The surface that this 93-residue minibinder covers on the addiction module toxin RelE, from the PVC group, is mostly helical. It mixes aromatic and aliphatic patches with charged side chains and extends onto a few strands.

Target sequence: MFIKDMLNEELQNSIQIRKDYEQALRNIPKGSLVRKIIGGHEYFYLACRNGSKVQFNYLGKLDKASIDKYDQARIYRARYRKKLSEVDQQIKFIKKALNG

Starting binder: QNFFDDLDDELWRRRKRRIKEIIDIAEESIGEADDDDKEIAAEFISYFSKWLESEGDDFDPGATDRLDDDDDDDFFRRVLDRNDDFFRRLLAD

Predicted starting complex, target first:
């Protein structure tokens, strides 16, 4: 029936959108910027997850553009993960509707 | 300064348009559908009409799954907050 065909097509579109956001997340720099102030000077580390451990890479002093880039990366990762959660719920709904 | 392209406007706009199109077609033809197709169409219309009207928090699509999500930023924040003294000493030469 045509409604099932349209939902199957939308299911495939939704799966592709999930893949697009997954790829976008892979293109966002990994790691969280750690700012430490010692003796009135700012110093930065990049915290990266490696399995169950956290690794810290010393970056030194950073200019504003670099700090802004890491801050935007954090914001866009959170935003894209929220979109992925929305798409996952919609995929589950469509699959249930088609199978029920 | 924007360092990353915003996918949301391009992908979400096209997706919302397609879903609205399916809703319109389903509403036009639901009266002629058999009972199974009527149920599927009604569920789709109800669910996705609410999604189309939502602007953020009106539709909660799974916010409780954040603890199971491998979100490195949240994990790092908790680790850093707990170990602040250690990282202070690490930065001091």
């Amino acid at each position: 029936m045509f409604i099932k065909d349209m939902l199957n097509e939308e299911l495939q579109n939704s799966i592709q959108i999930r893949k697009d956001y997954e790829q976008a997340l892979r293109n966002i720099p990994k790691g969280s910027l750690v700012r430490k102030i010692i003796g009135g000077h700012e110093y930065f580390y990049l915290a990266c997850r490696n399995g169950s451990k956290v690794q810290f890479n010393y970056l030194g002093k950073l200019d504003k553009a670099s700090i802004d880039k890491y801050d935007q990366a954090r914001i866009y990762r959170a935003r894209y993960r929220k979109k992925l959660s929305e798409v996952d719920q919609q995929i589950k709904f469509i699959k249930k509707a088609l199978n029920g | 300064q924007n360092f990353f392209d915003d996918l949301d406007d391009e992908l979400w706009r096209r997706r919302k348009r397609r879903i609205k199109e399916i809703i319109d077609i389903a509403e036009e033809s639901i009266g002629e559908a058999d009972d199974d197709d009527k149920e599927i169409a009604a569920e789709f219309i109800s669910y996705f009409s609410k999604w189309l009207e939502s602007e953020g928090d009106d539709f909660d699509p799974g916010a409780t799954d954040r603890l199971d999500d491998d979100d490195d930023d949240d994990f790092f924040r908790r680790v850093l907050d707990r170990n602040d003294d250690f990282f202070r000493r690490l930065l001091a030469d």

A structure prediction model supplies every structure and outcome here; binding was never measured. Each step applies swaps to the incumbent, the best design so far, and they carry forward only if the variant comes out ahead.

Step 1 changes glutamine 1 to asparagine, phenylalanine 3 to glutamine, phenylalanine 48 to leucine and aspartate 69 to alanine, for a large predicted loss. The variant cannot be placed reliably. Binder Phe3 had rested against target Lys69 and Gln72, and binder Phe48 against target Phe93 and Ile94. Losing these rings may matter, but no swap is isolated.

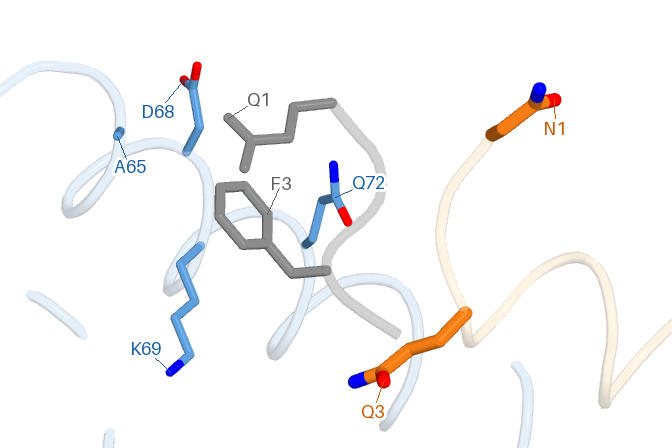
Phenylalanine 3 to glutamine and glutamine 1 to asparagine are overlaid on the earlier pose, old side chains gray, new ones orange, and target Ala65, Asp68, Lys69 and Gln72 blue. Each close-up shows one of several predicted models, with close polar atoms joined by dashes; only those that persist from model to model count as bonds in the text.

Step 2, phenylalanine 4 to arginine with arginine 18 to glutamate, comes out behind in the prediction. In the binder's opening loop, Phe4 had nestled among target Ile28, Pro29, Ala73 and Tyr76, a largely nonpolar patch that arginine abandons. In helix 1, binder Glu18 replaces salt bridges with a like charge beside target Glu10. Either could hurt.

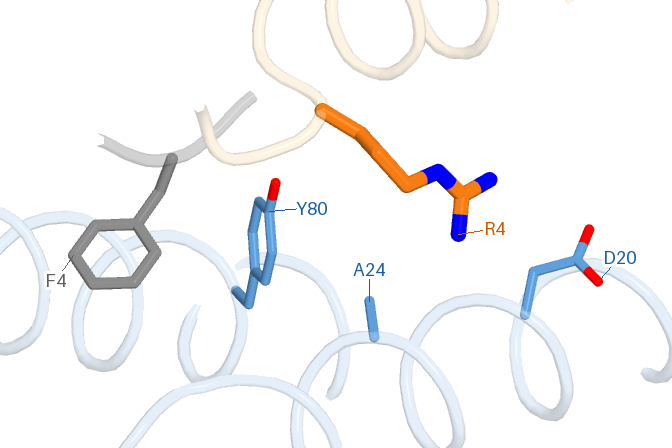
Phenylalanine 4 to arginine is shown with target Asp20, Ala24 and Tyr80.

Step 3 swaps tryptophan 51 to glutamate and phenylalanine 75 to lysine, and falls far behind in the prediction. No dependable pose emerges. The original rings, in helices 2 and 3, lay against target Gln90 and Val54 respectively, and charged side chains probably replace that packing poorly.

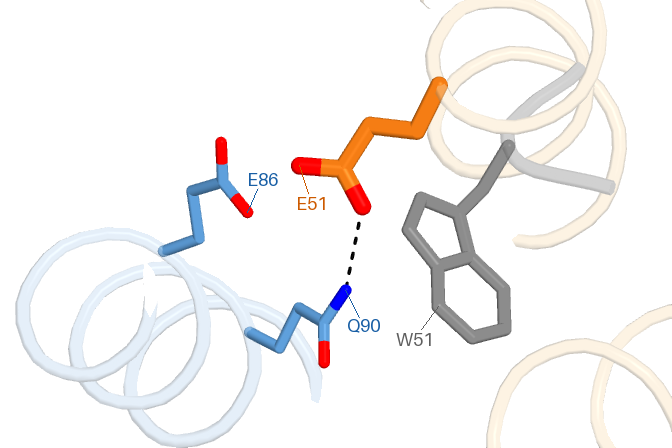
Tryptophan 51 to glutamate appears with target Glu86 and Gln90.

In step 4, arginine 18 to tyrosine and aspartate 37 to valine bring a large predicted loss. The tyrosine leans on target Glu10 and Asn13 but cannot form salt bridges, while the valine keeps contact with target Ile3. Nearby, binder Asp36 loses its bridge to target Lys4, so the cost may be partly indirect.

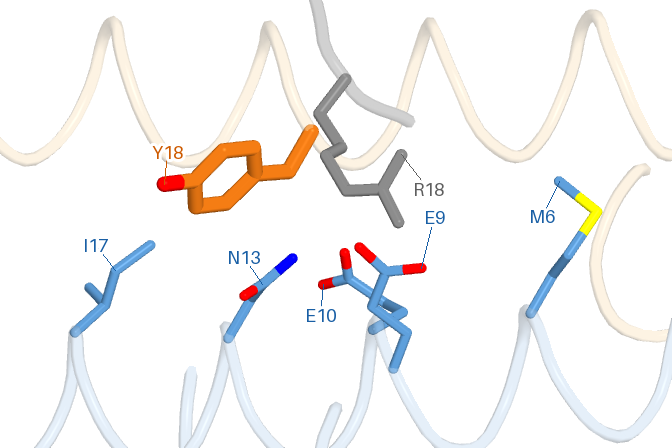
Arginine 18 to tyrosine is drawn with target Glu9, Glu10 and Asn13.

Step 5, aspartate 8 to phenylalanine with proline 61 to leucine, comes out level in the prediction. In helix 1, binder Phe8 trades a hydrogen bond to target Tyr21 for packing and a backbone hydrogen bond with target Tyr80. The leucine loses proline's loop contacts with target Glu86 and Gln89, and the effects may cancel.

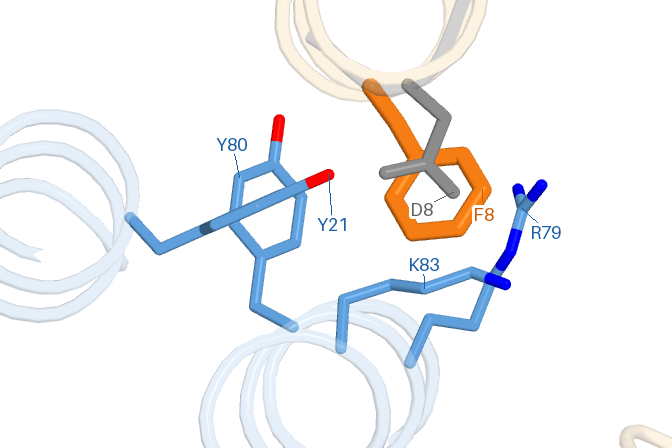
Aspartate 8 to phenylalanine is shown with target Tyr21, Arg79, Tyr80 and Lys83.

Step 6 changes glycine 62 to threonine and aspartate 72 to tyrosine, and the predicted loss is large. Binder Asp72 had paired with target Arg49, a charge match tyrosine cannot supply. Neither new loop residue holds a lasting contact, and the binder shifts on the target.

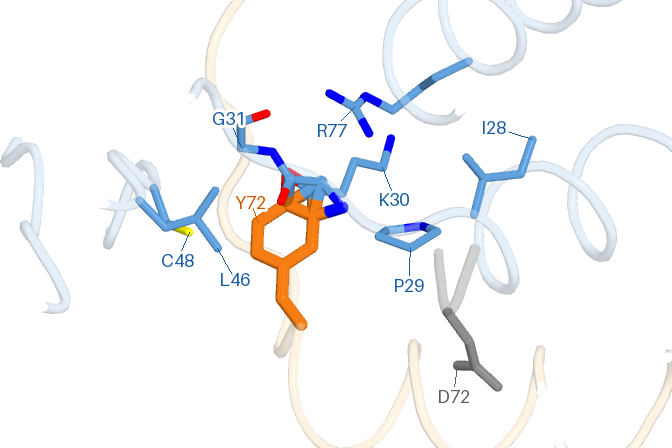
Aspartate 72 to tyrosine appears in the new pose with target Pro29, Lys30 and Arg77.

Step 7, aspartate 5 to alanine with glycine 56 to alanine, comes out ahead in the prediction. At the start of helix 1, binder Ala5 settles against target Tyr76, whose ring suits a small nonpolar neighbour, and binder Asp8 gains a salt bridge to target Lys83. Binder Ala56 makes no lasting contact, though it might stiffen its loop. Both swaps enter the new incumbent.

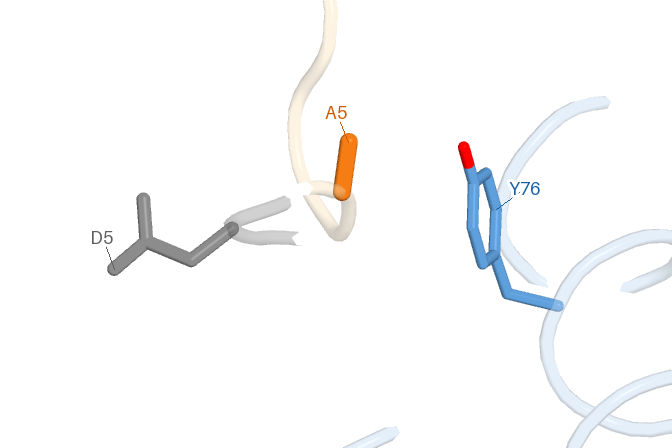
Aspartate 5 to alanine is drawn beside target Tyr76.

In step 8, arginine 18 to glutamine and alanine 63 to proline leave the prediction about even. The glutamine keeps contact with target Asn13 without bridging to target Glu10, suggesting that this bridge is dispensable. The loop proline only grazes target Ala78.

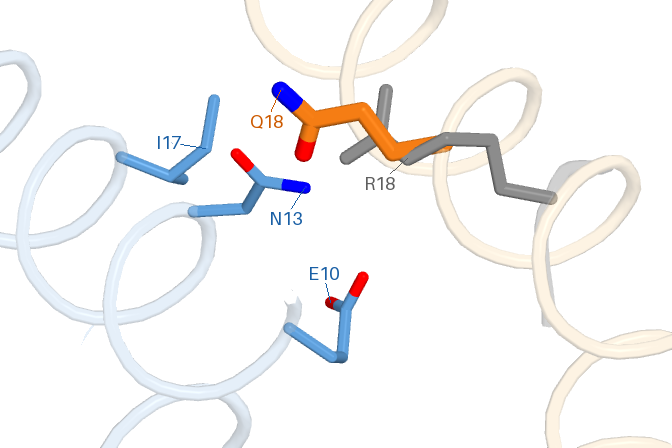
Arginine 18 to glutamine is shown with target Glu10, Asn13 and Ile17.

Step 9 swaps arginine 18 to leucine and aspartate 37 to glutamine, for a predicted loss. The leucine scarcely reaches target Glu10 and Asn13, a polar site that may suit it poorly. The glutamine adds a hydrogen bond to the backbone of target Ile3, showing that a new bond need not mean a better design.

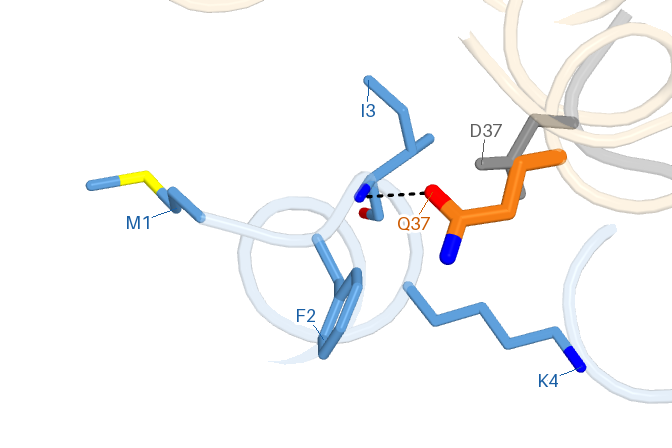
Aspartate 37 to glutamine appears with target Met1, Phe2, Ile3 and Lys4.

Step 10, glutamate 43 to asparagine with phenylalanine 87 to isoleucine, roughly ties the incumbent in the prediction. Binder position 43 only brushes target Phe93 either way. In helix 3, isoleucine preserves the packing against target Tyr45, so a ring seems unnecessary there.

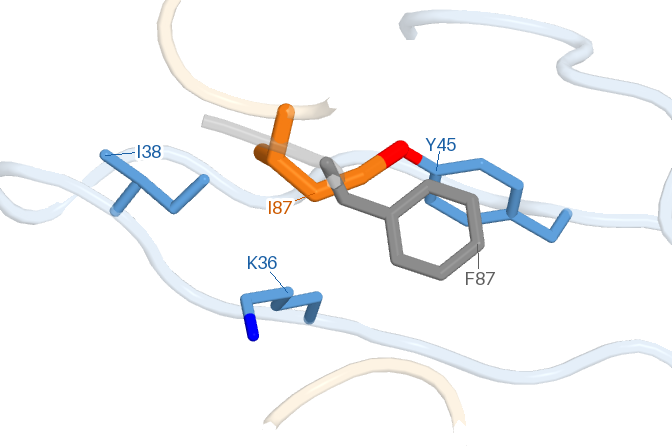
Phenylalanine 87 to isoleucine is drawn with target Lys36, Ile38 and Tyr45.

Step 11 changes phenylalanine 3 to histidine, phenylalanine 4 to glutamine, aspartate 37 to methionine and phenylalanine 75 to valine, and comes out far behind in the prediction. The more polar loop residues let go of the surface around target Ile28, Lys69 and Gln72, and the valine hardly reaches target Val54. These losses probably outweigh methionine's added contacts with target Met1 and Lys4.

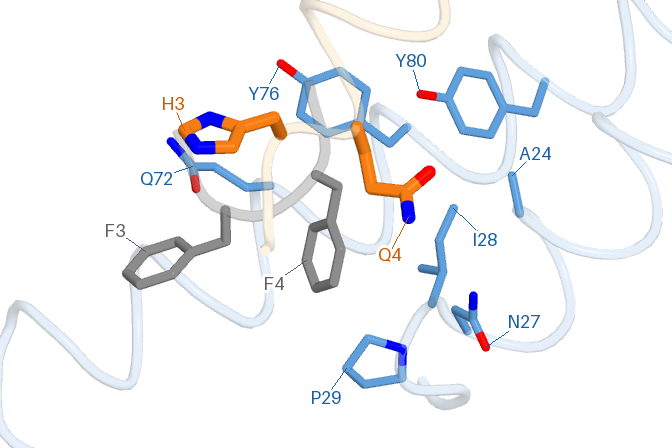
Phenylalanine 4 to glutamine and phenylalanine 3 to histidine appear with target Ile28, Gln72, Tyr76 and Tyr80.

In step 12, isoleucine 22 to phenylalanine, phenylalanine 75 to tyrosine, leucine 80 to methionine and phenylalanine 87 to valine give a predicted loss. The new rings keep the old partners, and methionine extends to target Lys36 and Tyr45. The short valine loses target Tyr45 and the opening loop's contacts rearrange, leaving the cause uncertain.

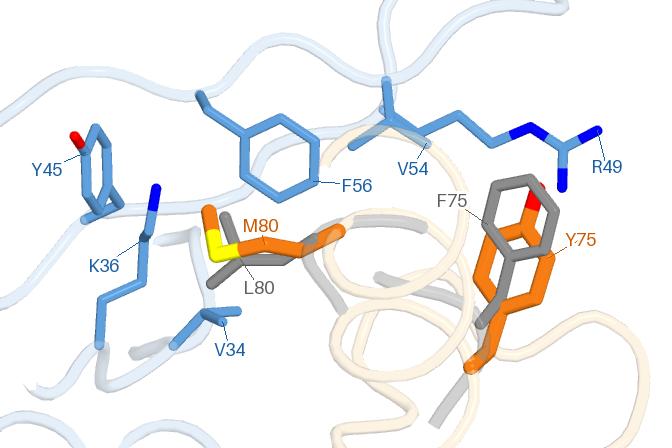
Leucine 80 to methionine and phenylalanine 75 to tyrosine appear with target Val34, Tyr45, Val54 and Phe56.

Step 13 swaps asparagine 2 to glycine, glutamate 55 to lysine, aspartate 73 to lysine and phenylalanine 87 to valine, for a large predicted loss. Binder Lys55 turns a repulsion with target Glu86 into a salt bridge. The other swaps, however, surrender a hydrogen bond to target Tyr76, a bridge to target Arg74 and packing against target Tyr45, which together may cost more.

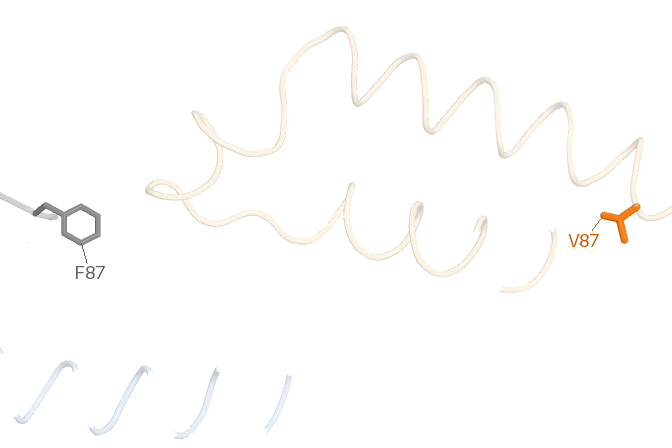
Phenylalanine 87 to valine is shown with no target residue near enough to draw.

Step 14, arginine 66 to glutamate with leucine 91 to phenylalanine, is level in the prediction. Binder position 66 holds no lasting contact with either charge. The new ring reaches target Tyr45, which leucine only skimmed, without evident benefit.

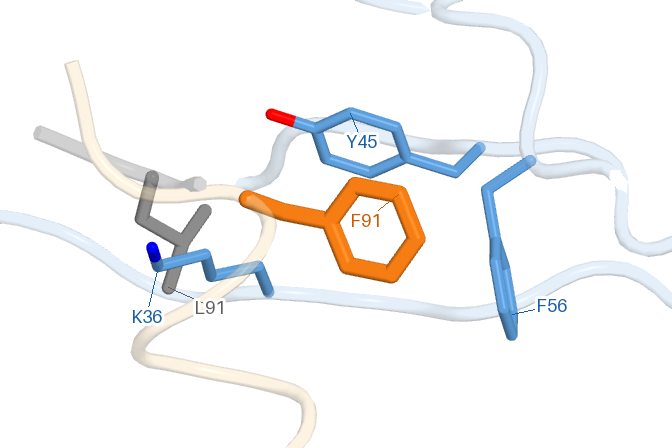
Leucine 91 to phenylalanine is drawn with target Lys36, Tyr45 and Phe56.

Step 15 changes alanine 26 to aspartate, tyrosine 47 to asparagine, arginine 66 to tyrosine and phenylalanine 75 to alanine, and lands far behind in the prediction. The pose becomes uncertain. Binder Tyr47 had covered target Gln90 and Phe93, and binder Phe75 had covered target Val54, so lost aromatic packing is a plausible cause.

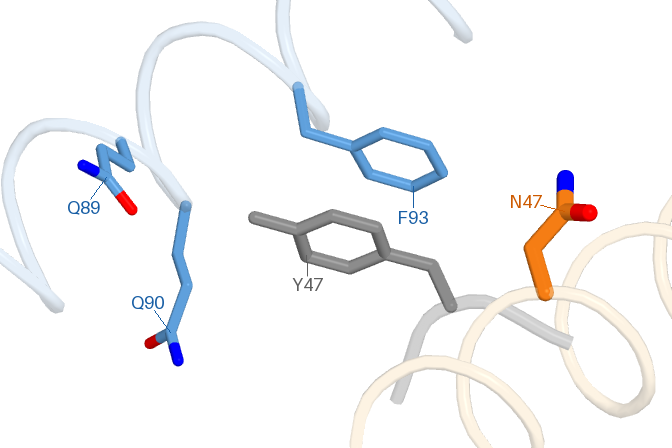
Tyrosine 47 to asparagine is overlaid on the earlier pose with target Gln89, Gln90 and Phe93.

In step 16, aspartate 8 to phenylalanine, isoleucine 22 to threonine, glutamate 43 to aspartate and threonine 64 to aspartate give a predicted gain. Binder Phe8 forgoes a salt bridge but lies against target Tyr76, Arg79, Tyr80 and Lys83, whose rings and long side chains suit an aromatic partner. Binder Thr22 keeps the earlier packing and adds a hydrogen bond to target Glu10. The new aspartates make little or no contact. Since the same phenylalanine was part of a tie in step 5, it cannot take sole credit. All four swaps carry forward.

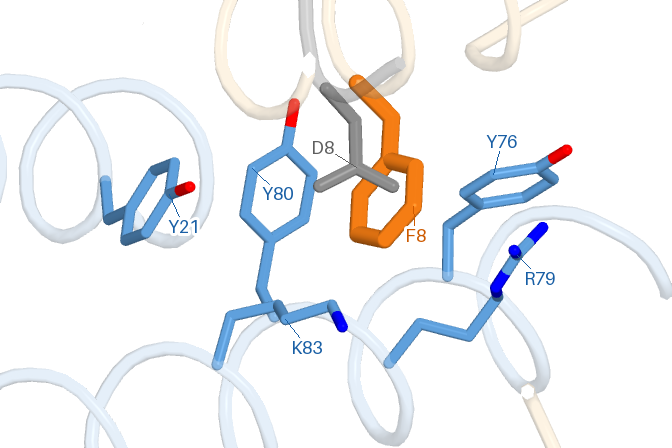
Aspartate 8 to phenylalanine appears with target Tyr21, Tyr76, Arg79, Tyr80 and Lys83.

The best design combines steps 7 and 16 and comes out far ahead of the start, with a confidently predicted interface: QNFFADLFDELWRRRKRRIKETIDIAEESIGEADDDDKEIAADFISYFSKWLESEADDFDPGADDRLDDDDDDDFFRRVLDRNDDFFRRLLAD

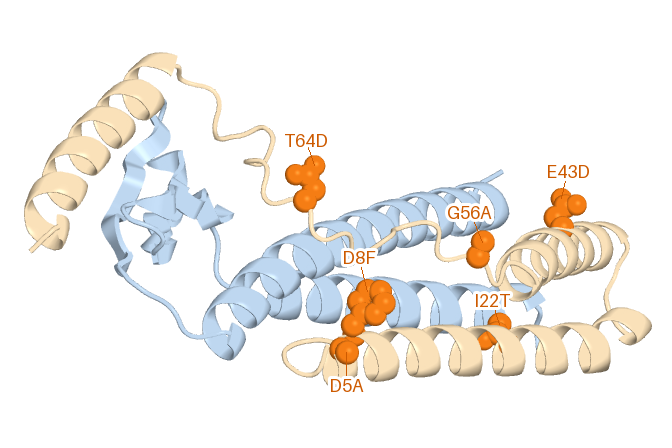
The whole final complex shows the target in pale blue and the binder in pale orange, with side chains changed from the start as orange spheres.

The predictions favor a binder that lays aromatic side chains along this target's helices. Binder Phe3 and Phe4 cover the region around target Ile28 and Gln72, while binder Phe44, Tyr47, Phe48 and Trp51 cover target Leu7, Gln90, Phe93 and Ile94. The favored design also has a small nonpolar residue at binder position 5 and a ring at 8, both against target Tyr76, and hydrogen bond donors at binder positions 15 and 22 facing target Glu10. On the strands, binder Phe76, Leu80 and a sizeable hydrophobe at 87 meet target Val54, Phe56 and Tyr45, while binder Asp81 and Asp84 pair with target Lys36.

Because swaps always come in groups, the cautions are inferences. The predictions disfavor polar or smaller replacements for the binder's rings at 3, 4, 47, 48, 51 and 75, valine at 87, and acidic or hydrophobic residues at 18, where arginine or glutamine serves. They also give no support to adding one attractive contact while giving up established packing elsewhere.